# Changing an antibody Fv against the minor tail subunit

The target is the minor tail subunit, or possibly one domain of it: MANLLYPKWKEALLQASANSSLTGTVKVALVDTGTYTYSASHEFLSSLSGVVGTAQTIGTKTYTNGVFDGADVTYTAVTGATVEALVFYIDTGTAGTSRLVAYIDTGVTNLPITPNGGDINLSFNVAGIFAL

The starting Fv, with its heavy chain (HC) and light chain (LC) each numbered sequentially: VH: QVQLVQSGAEVKKPGASVKVSCKASGYTFTTGQMSWVRQAPGQGLEWMGWISLNSRITSYNQKLQGRVTMTTDTSTSTAYMELRSLRSDDTAVYYCARFKNEDYPGFAYWGQGTLVTVSS VL: DIVMTQSPDSLAVSLGERATINCKSSQSLLFGYNKKDALTWYQQKPGQPPKLLIYWASTRASGVPDRFSGSGSGTDFTLTISSLQAEDVAVYYCQSLYGEDFTFGQGTKLEIK

A model of the two together, with the target as the first chain:
Amino acid sequence: MANLLYPKWKEALLQASANSSLTGTVKVALVDTGTYTYSASHEFLSSLSGVVGTAQTIGTKTYTNGVFDGADVTYTAVTGATVEALVFYIDTGTAGTSRLVAYIDTGVTNLPITPNGGDINLSFNVAGIFAL
Amino acid sequence: QVQLVQSGAEVKKPGASVKVSCKASGYTFTTGQMSWVRQAPGQGLEWMGWISLNSRITSYNQKLQGRVTMTTDTSTSTAYMELRSLRSDDTAVYYCARFKNEDYPGFAYWGQGTLVTVSS
Amino acid sequence: DIVMTQSPDSLAVSLGERATINCKSSQSLLFGYNKKDALTWYQQKPGQPPKLLIYWASTRASGVPDRFSGSGSGTDFTLTISSLQAEDVAVYYCQSLYGEDFTFGQGTKLEIK
């Protein structure tokens, strides 16, 4: 699987929707792809299954030249299924309105990873997480 | 125990603005969303929009976008809805409403309603 | 945008009889993460705010009598009152909570026959 931007997020960007901006709270979910299958029709967190652990907020975000980047992300004391992908989403306070942004399964150190009850530390590519 | 208490009735002329408040008590005002719903006399319910309490992201009914602004004040646990450029067909009872929590989607909590009358 | 269409617009039912209200959405309301439909039902009596009856299409809200039940999935949903009581005279609304817009149906007025 390749890294993908959700088409419905790009559609919202083209319309300048407030619920498309990455300047608010952006979270990163660890995802078991044995449970969740990416679809180009998925729009909101309500479509995302297979979350492992607790989604974490990505900090120190940058947007230079259309490249989204941010600080490394740490998940504490993780148990559960093997994680094969990350899903980035805009957190609006409920799953039904939290917009999916990106599905990332390459360029992340240590994926896939099977949780062992310890912390999972994710580092992103030095060139950034994704680009428009 | 959980209560949403709205500001009192308003009478406005066309072209004016109204700002309705909704003070929350008995729950955490820092997560989830607050929605606004209005109902014209003898008519059905019309959803107006929501504001995220943690991110302040809003989504408005397209018919009202450009005339409505929703804000919050966390220090007073109060949500606000401002409707500008009022017309006679904006006469309605305005409600604030929200979910019990993220796991139970449905407007379990409603304010008592605020009648806004727009007349010349 | 999701359009919510209720049927009928009004109905009259004898006390003790079954009342059935239908709600149809223009697209699926199914949430993938829990396999539940984001469909709610409300009761509204004159001069009062709406009261939540059913959420997740079929889960009765706290304090709602057992005679109220919700069923259906995807795009077709039903509210059933198994034995109509006098206090059930009201307007009933369905609502989608799928997507960004929380659209209501037009309402169904229920009366005693």

All structures and effects here are computed, not measured, with each outcome drawn from a comparison of predicted interfaces.

## Side chains facing the target's Thr92, Gly96 and Thr97

Step 1. HC Trp50, in CDR-H2, packs against the target's Thr92 and Thr97. Does HC W50R make the binder less effective in the prediction?

Result: Yes, far less effective. The variant has no reliable pose, so its contacts cannot be read. A flexible, charged arginine is probably a poor substitute for a flat ring lying against threonines.

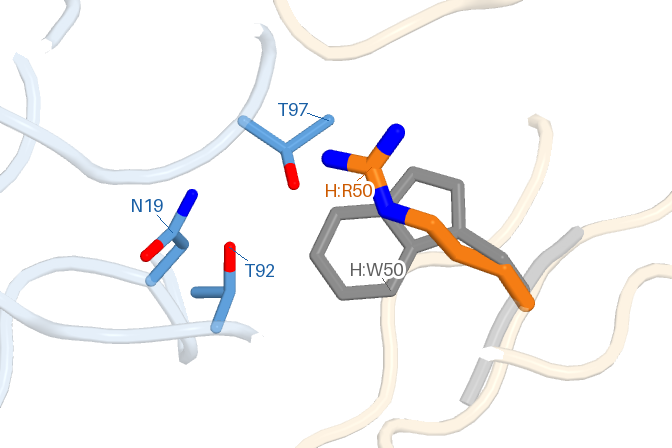
HC W50R laid onto the earlier design's pose near the target's Asn19, Thr92 and Thr97, with the old side chain gray, the new one orange and target residues blue. Dashes in these pictures mark polar contacts in a single prediction; the text goes by what most predictions agree on, which may be fewer bonds.

Step 2. LC Phe102, in CDR-L3, rests on the target's Thr97. Is the LC F102L variant predicted to bind more tightly than the best design so far?

Result: No; predicted binding is much weaker. The complex cannot be placed with confidence. Leucine is hydrophobic too, which suggests that the ring's flat shape matters more than its greasiness.

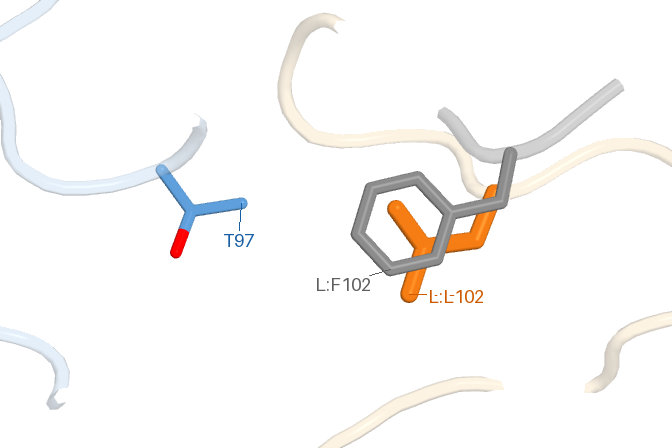
LC F102L beside the target's Thr97.

Step 3. HC Ile57, in CDR-H2, packs against the target's Asn19 and Thr92. What is the expected binding outcome of HC I57L?

Result: Probably greatly diminished binding. No dependable pose emerges. Leucine has the same atoms but branches farther from the backbone, so the fit may depend on isoleucine's exact shape.

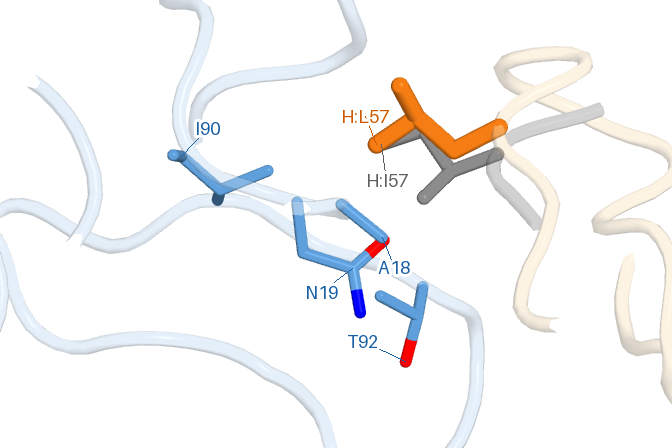
HC I57L with the target's Ala18, Asn19, Ile90 and Thr92.

Step 4. HC Gln33, in CDR-H1, hydrogen-bonds to the target's Thr92 backbone and to Thr97, and packs on Thr94. Is the predicted effect of HC Q33N on affinity positive, negative or null?

Result: Strongly negative. HC Asn33 only grazes those threonines, and HC Trp50 loses its packing on the target's Thr92. The amide remains, but on a side chain one carbon shorter it apparently cannot reach its partners.

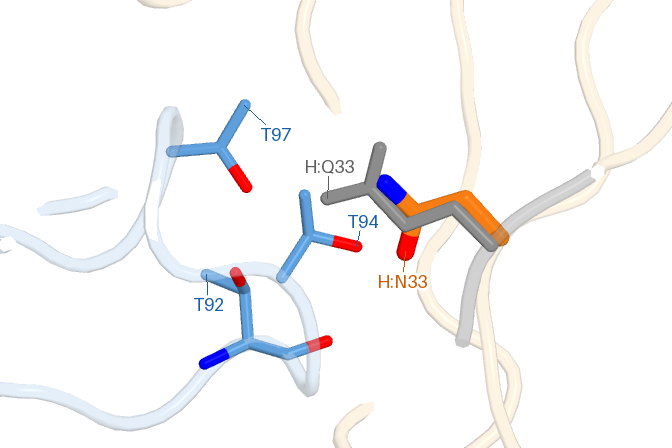
HC Q33N with the target's Thr92, Thr94 and Thr97.

Step 5. LC Phe31, in CDR-L1, lies against the target's Ser46 and Gly96. Is the modelled binder improved by LC F31I?

Result: It appears not; predicted binding worsens sharply, and the pose becomes uncertain. Serine and glycine leave the target's backbone accessible, and a ring can probably cover such a surface better than a short, branched side chain.

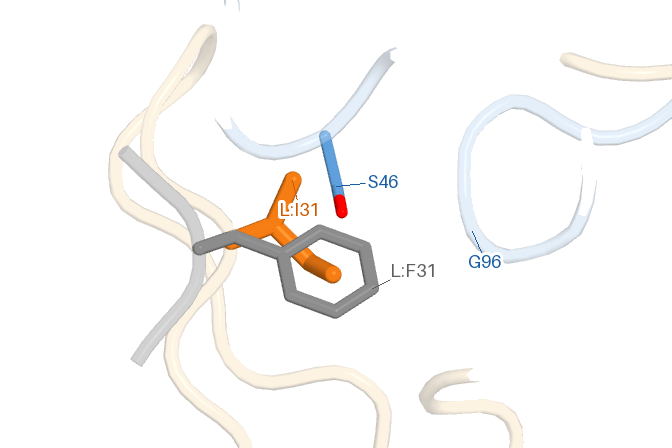
LC F31I with the target's Ser46 and Gly96.

## The light-chain loops

Step 6. LC Tyr98, in CDR-L3, just brushes the target's Ser46 and Ser47. Does LC Y98H make the binder less effective in the prediction?

Result: No; it is about equally effective, and the change is not kept. LC His98 makes no lasting target contact. Elsewhere, HC Ile57 gains packing on the target's Ala18, while HC Glu102 loses packing on Gly93. The tyrosine's faint contacts seem to contribute little.

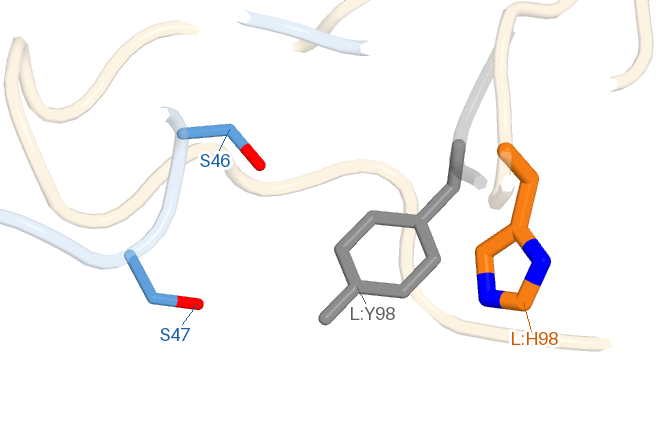
LC Y98H near the target's Ser46 and Ser47.

Step 7. LC Gly32, in CDR-L1, forms a backbone-to-backbone hydrogen bond with the target's Ser46. Is the LC G32A variant predicted to bind more tightly than the best design so far?

Result: Yes, it is predicted to bind more tightly, and the change is carried forward. LC Ala32 keeps the bond and adds packing on the target's Ser47. LC Tyr33 gains contact with the target's Leu45, and HC Ile57 with Ala18, although HC Glu102 now sits near the like-charged Asp91. The added methyl probably fills a small gap beside the target's short helix and may also steady the loop.

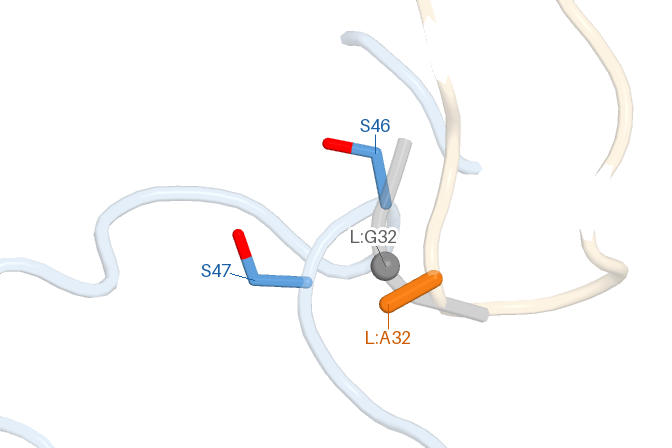
LC G32A with the target's Ser46 and Ser47.

Step 8. LC Phe102 packs on the target's Thr97. What is the expected binding outcome of LC F102H?

Result: Probably about unchanged binding, so phenylalanine stays. LC His102 makes only marginal contact with the threonine. Since histidine is tolerated and leucine, tried before LC G32A, was not, a flat ring may matter for supporting the surrounding loops more than for this contact.

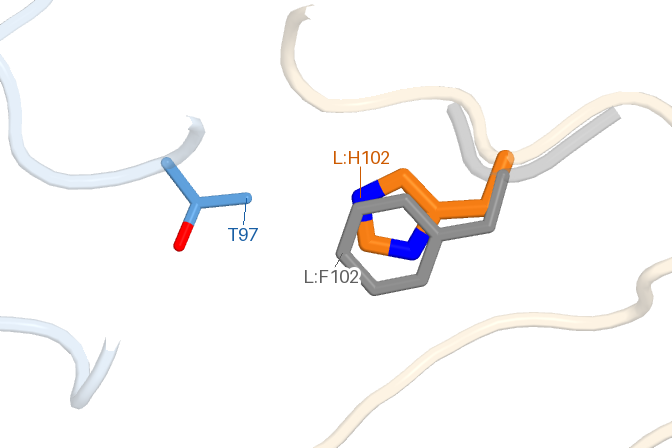
LC F102H beside the target's Thr97.

## Behind the contact surface

Step 9. HC Phe107, in CDR-H3, has no steady contact with the target. Is the predicted effect of HC F107Y on affinity positive, negative or null?

Result: Essentially null, and the change is dropped. HC Tyr107 also stays clear of the target, so its hydroxyl seems to be accommodated without finding a partner across the interface.

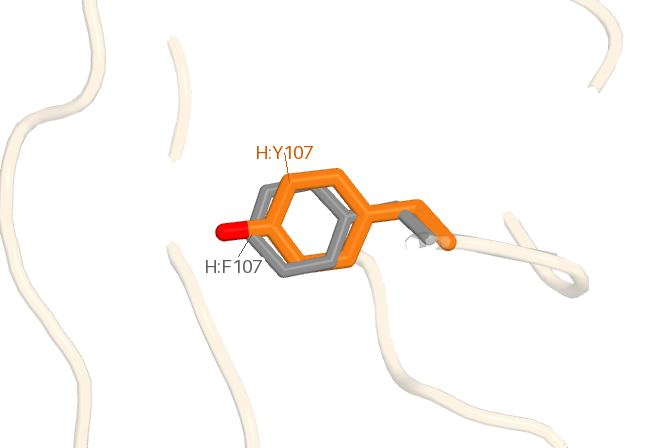
HC F107Y, with no target residue close enough to be drawn.

Step 10. LC Leu30, in CDR-L1, makes no consistent target contact. Is the modelled binder improved by LC L30Y?

Result: It appears so, and the change joins LC G32A in the best design so far. LC Tyr30 does not engage the target either, but on the other chain HC Ser55 gains hydrogen bonds to the backbone of the target's Thr25 and Asp91. The tyrosine's own contacts do not explain the gain; an indirect effect on loop shape or docking angle is possible.

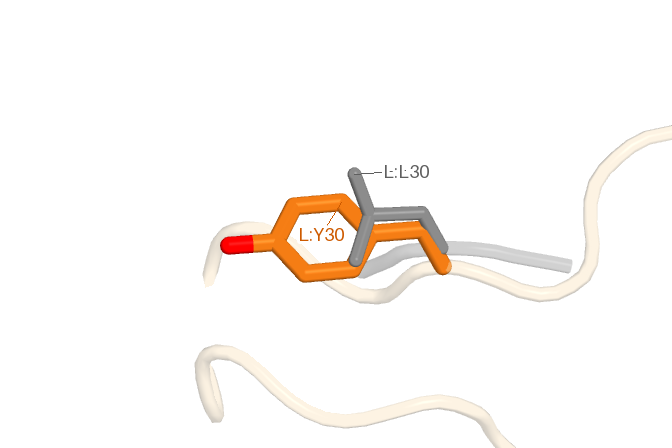
LC L30Y, with no target residue near enough to appear.

## Along the target's loop from Thr92 to Thr97

Step 11. HC Gln33 still hydrogen-bonds to the target's Thr92 backbone and Thr97, and now packs on Thr92. Does HC Q33Y make the binder less effective in the prediction?

Result: Yes, much less effective. No trustworthy pose is found. A rigid, bulky ring probably neither fits this space nor reproduces the amide's hydrogen bonds.

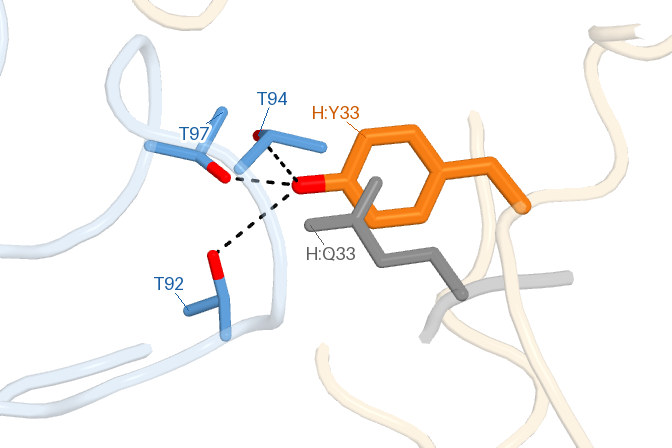
HC Q33Y with the target's Thr92, Thr94 and Thr97.

Step 12. LC Phe31 now packs on the target's Ser46, Ala95 and Gly96. Is the LC F31Y variant predicted to bind more tightly than the best design so far?

Result: No; predicted binding is weaker, so phenylalanine stays. LC Tyr31 keeps that packing and adds a hydrogen bond to the target's Gly96 backbone, so the contacts alone do not account for the loss. Burying the hydroxyl may cost more than the bond returns. Still, the loss is smaller than with isoleucine, which fits a preference for a ring.

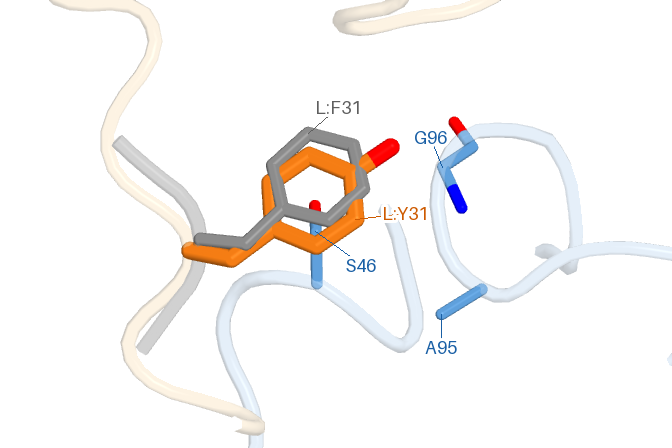
LC F31Y with the target's Ser46, Ala95 and Gly96.

Step 13. HC Gln33 bridges the target's Thr92 and Thr97 through hydrogen bonds. What is the expected binding outcome of HC Q33R?

Result: Probably severely diminished binding, with no settled pose. Arginine is longer and charged, and its side chain cannot accept hydrogen bonds as an amide does. Taken with asparagine and tyrosine, it suggests that the site needs both glutamine's length and its neutral amide.

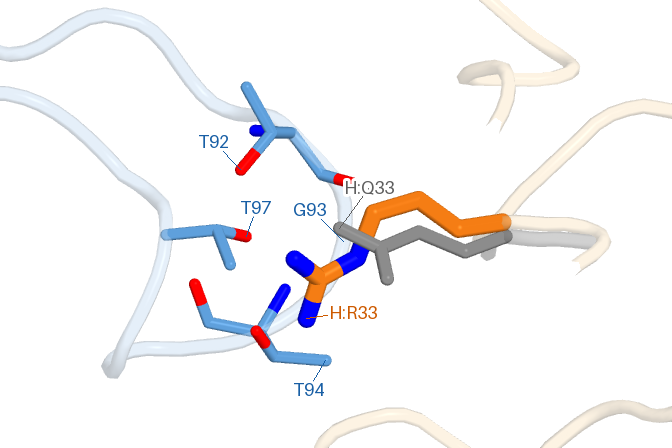
HC Q33R laid onto the earlier design's pose, with the target's Thr92, Gly93, Thr94 and Thr97.

Step 14. HC Trp50 packs against the target's Thr92 and Thr97. Is the predicted effect of HC W50Y on affinity positive, negative or null?

Result: Roughly null, so tryptophan stays. HC Tyr50 packs only on the target's Thr97, which LC Glu100 now touches too. HC Asn54 bonds to the target's Thr25 through its side chain instead of its backbone, and HC Ser55 loses its bonds to Thr25 and Asp91, so those may not be essential. Unlike arginine, a smaller aromatic ring seems sufficient.

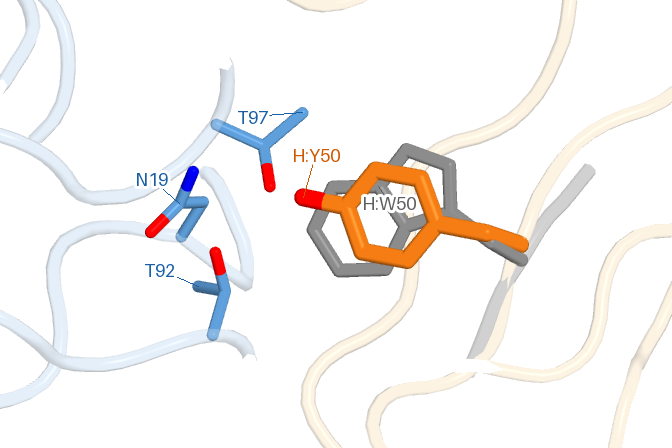
HC W50Y with the target's Asn19, Thr92 and Thr97.

Step 15. HC Phe99, in CDR-H3, packs on the target's Thr94. Is the modelled binder improved by HC F99M?

Result: It appears so, and the change is kept. HC Met99 packs on the same threonine, so no new partner explains the gain. A slim, flexible, nonpolar side chain may settle against it more easily than a rigid ring.

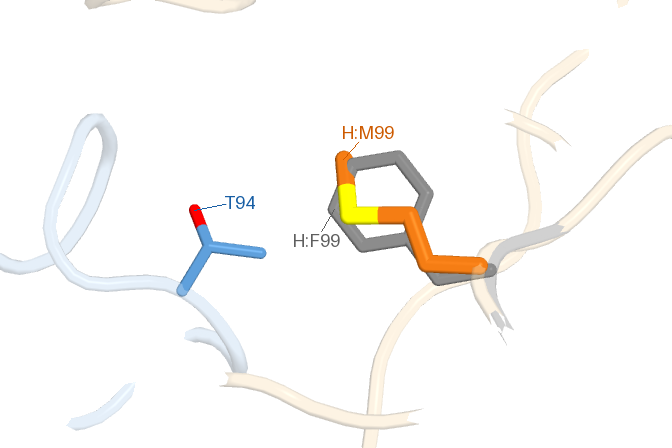
HC F99M beside the target's Thr94.

## What the target wants from a binder

The best design overall combines LC G32A, LC L30Y and HC F99M. It has a confidently modelled interface and is predicted to bind far better than the start.

Its sequence: VH: QVQLVQSGAEVKKPGASVKVSCKASGYTFTTGQMSWVRQAPGQGLEWMGWISLNSRITSYNQKLQGRVTMTTDTSTSTAYMELRSLRSDDTAVYYCARMKNEDYPGFAYWGQGTLVTVSS VL: DIVMTQSPDSLAVSLGERATINCKSSQSLYFAYNKKDALTWYQQKPGQPPKLLIYWASTRASGVPDRFSGSGSGTDFTLTISSLQAEDVAVYYCQSLYGEDFTFGQGTKLEIK

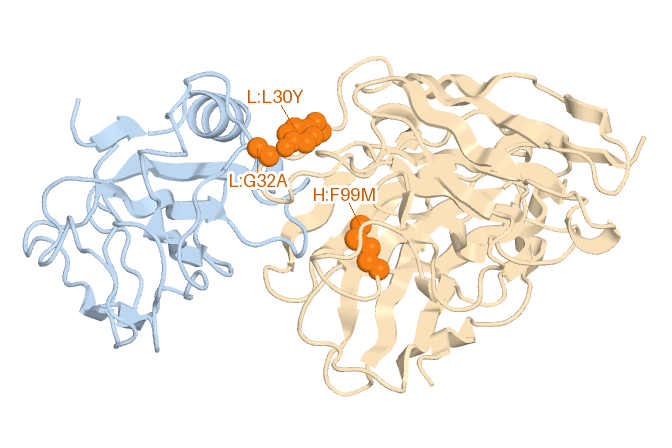
The whole final complex, with the target pale blue, the binder pale orange and side chains that differ from the start as orange spheres.

The predictions favor a close fit around the target's loop from Thr92 to Thr97. That means glutamine at HC 33 for hydrogen bonds, isoleucine at HC 57 and methionine at HC 99 for packing, and flat rings at HC 50 (tryptophan or tyrosine) and LC 102 (phenylalanine or histidine).

Beside the target's short helix, they favor phenylalanine at LC 31 and alanine at LC 32, with tyrosine at LC 30 helping indirectly.

Other modelled contacts go untested. LC Tyr33 packs along the helix and bonds to the backbone of the target's Ser46 and Leu48. HC Ser52 bonds to the target's Thr92, HC Asn54 and Ser55 to its Thr25 and Asp91, and LC Glu100 forms a salt bridge with its Arg99.

The predictions argue against shortening or enlarging HC Gln33, placing arginine at HC 50, or replacing the rings at LC 31 and LC 102 with branched side chains. Even changes that look conservative, such as leucine at HC 57 or tyrosine at LC 31, are predicted to cost affinity.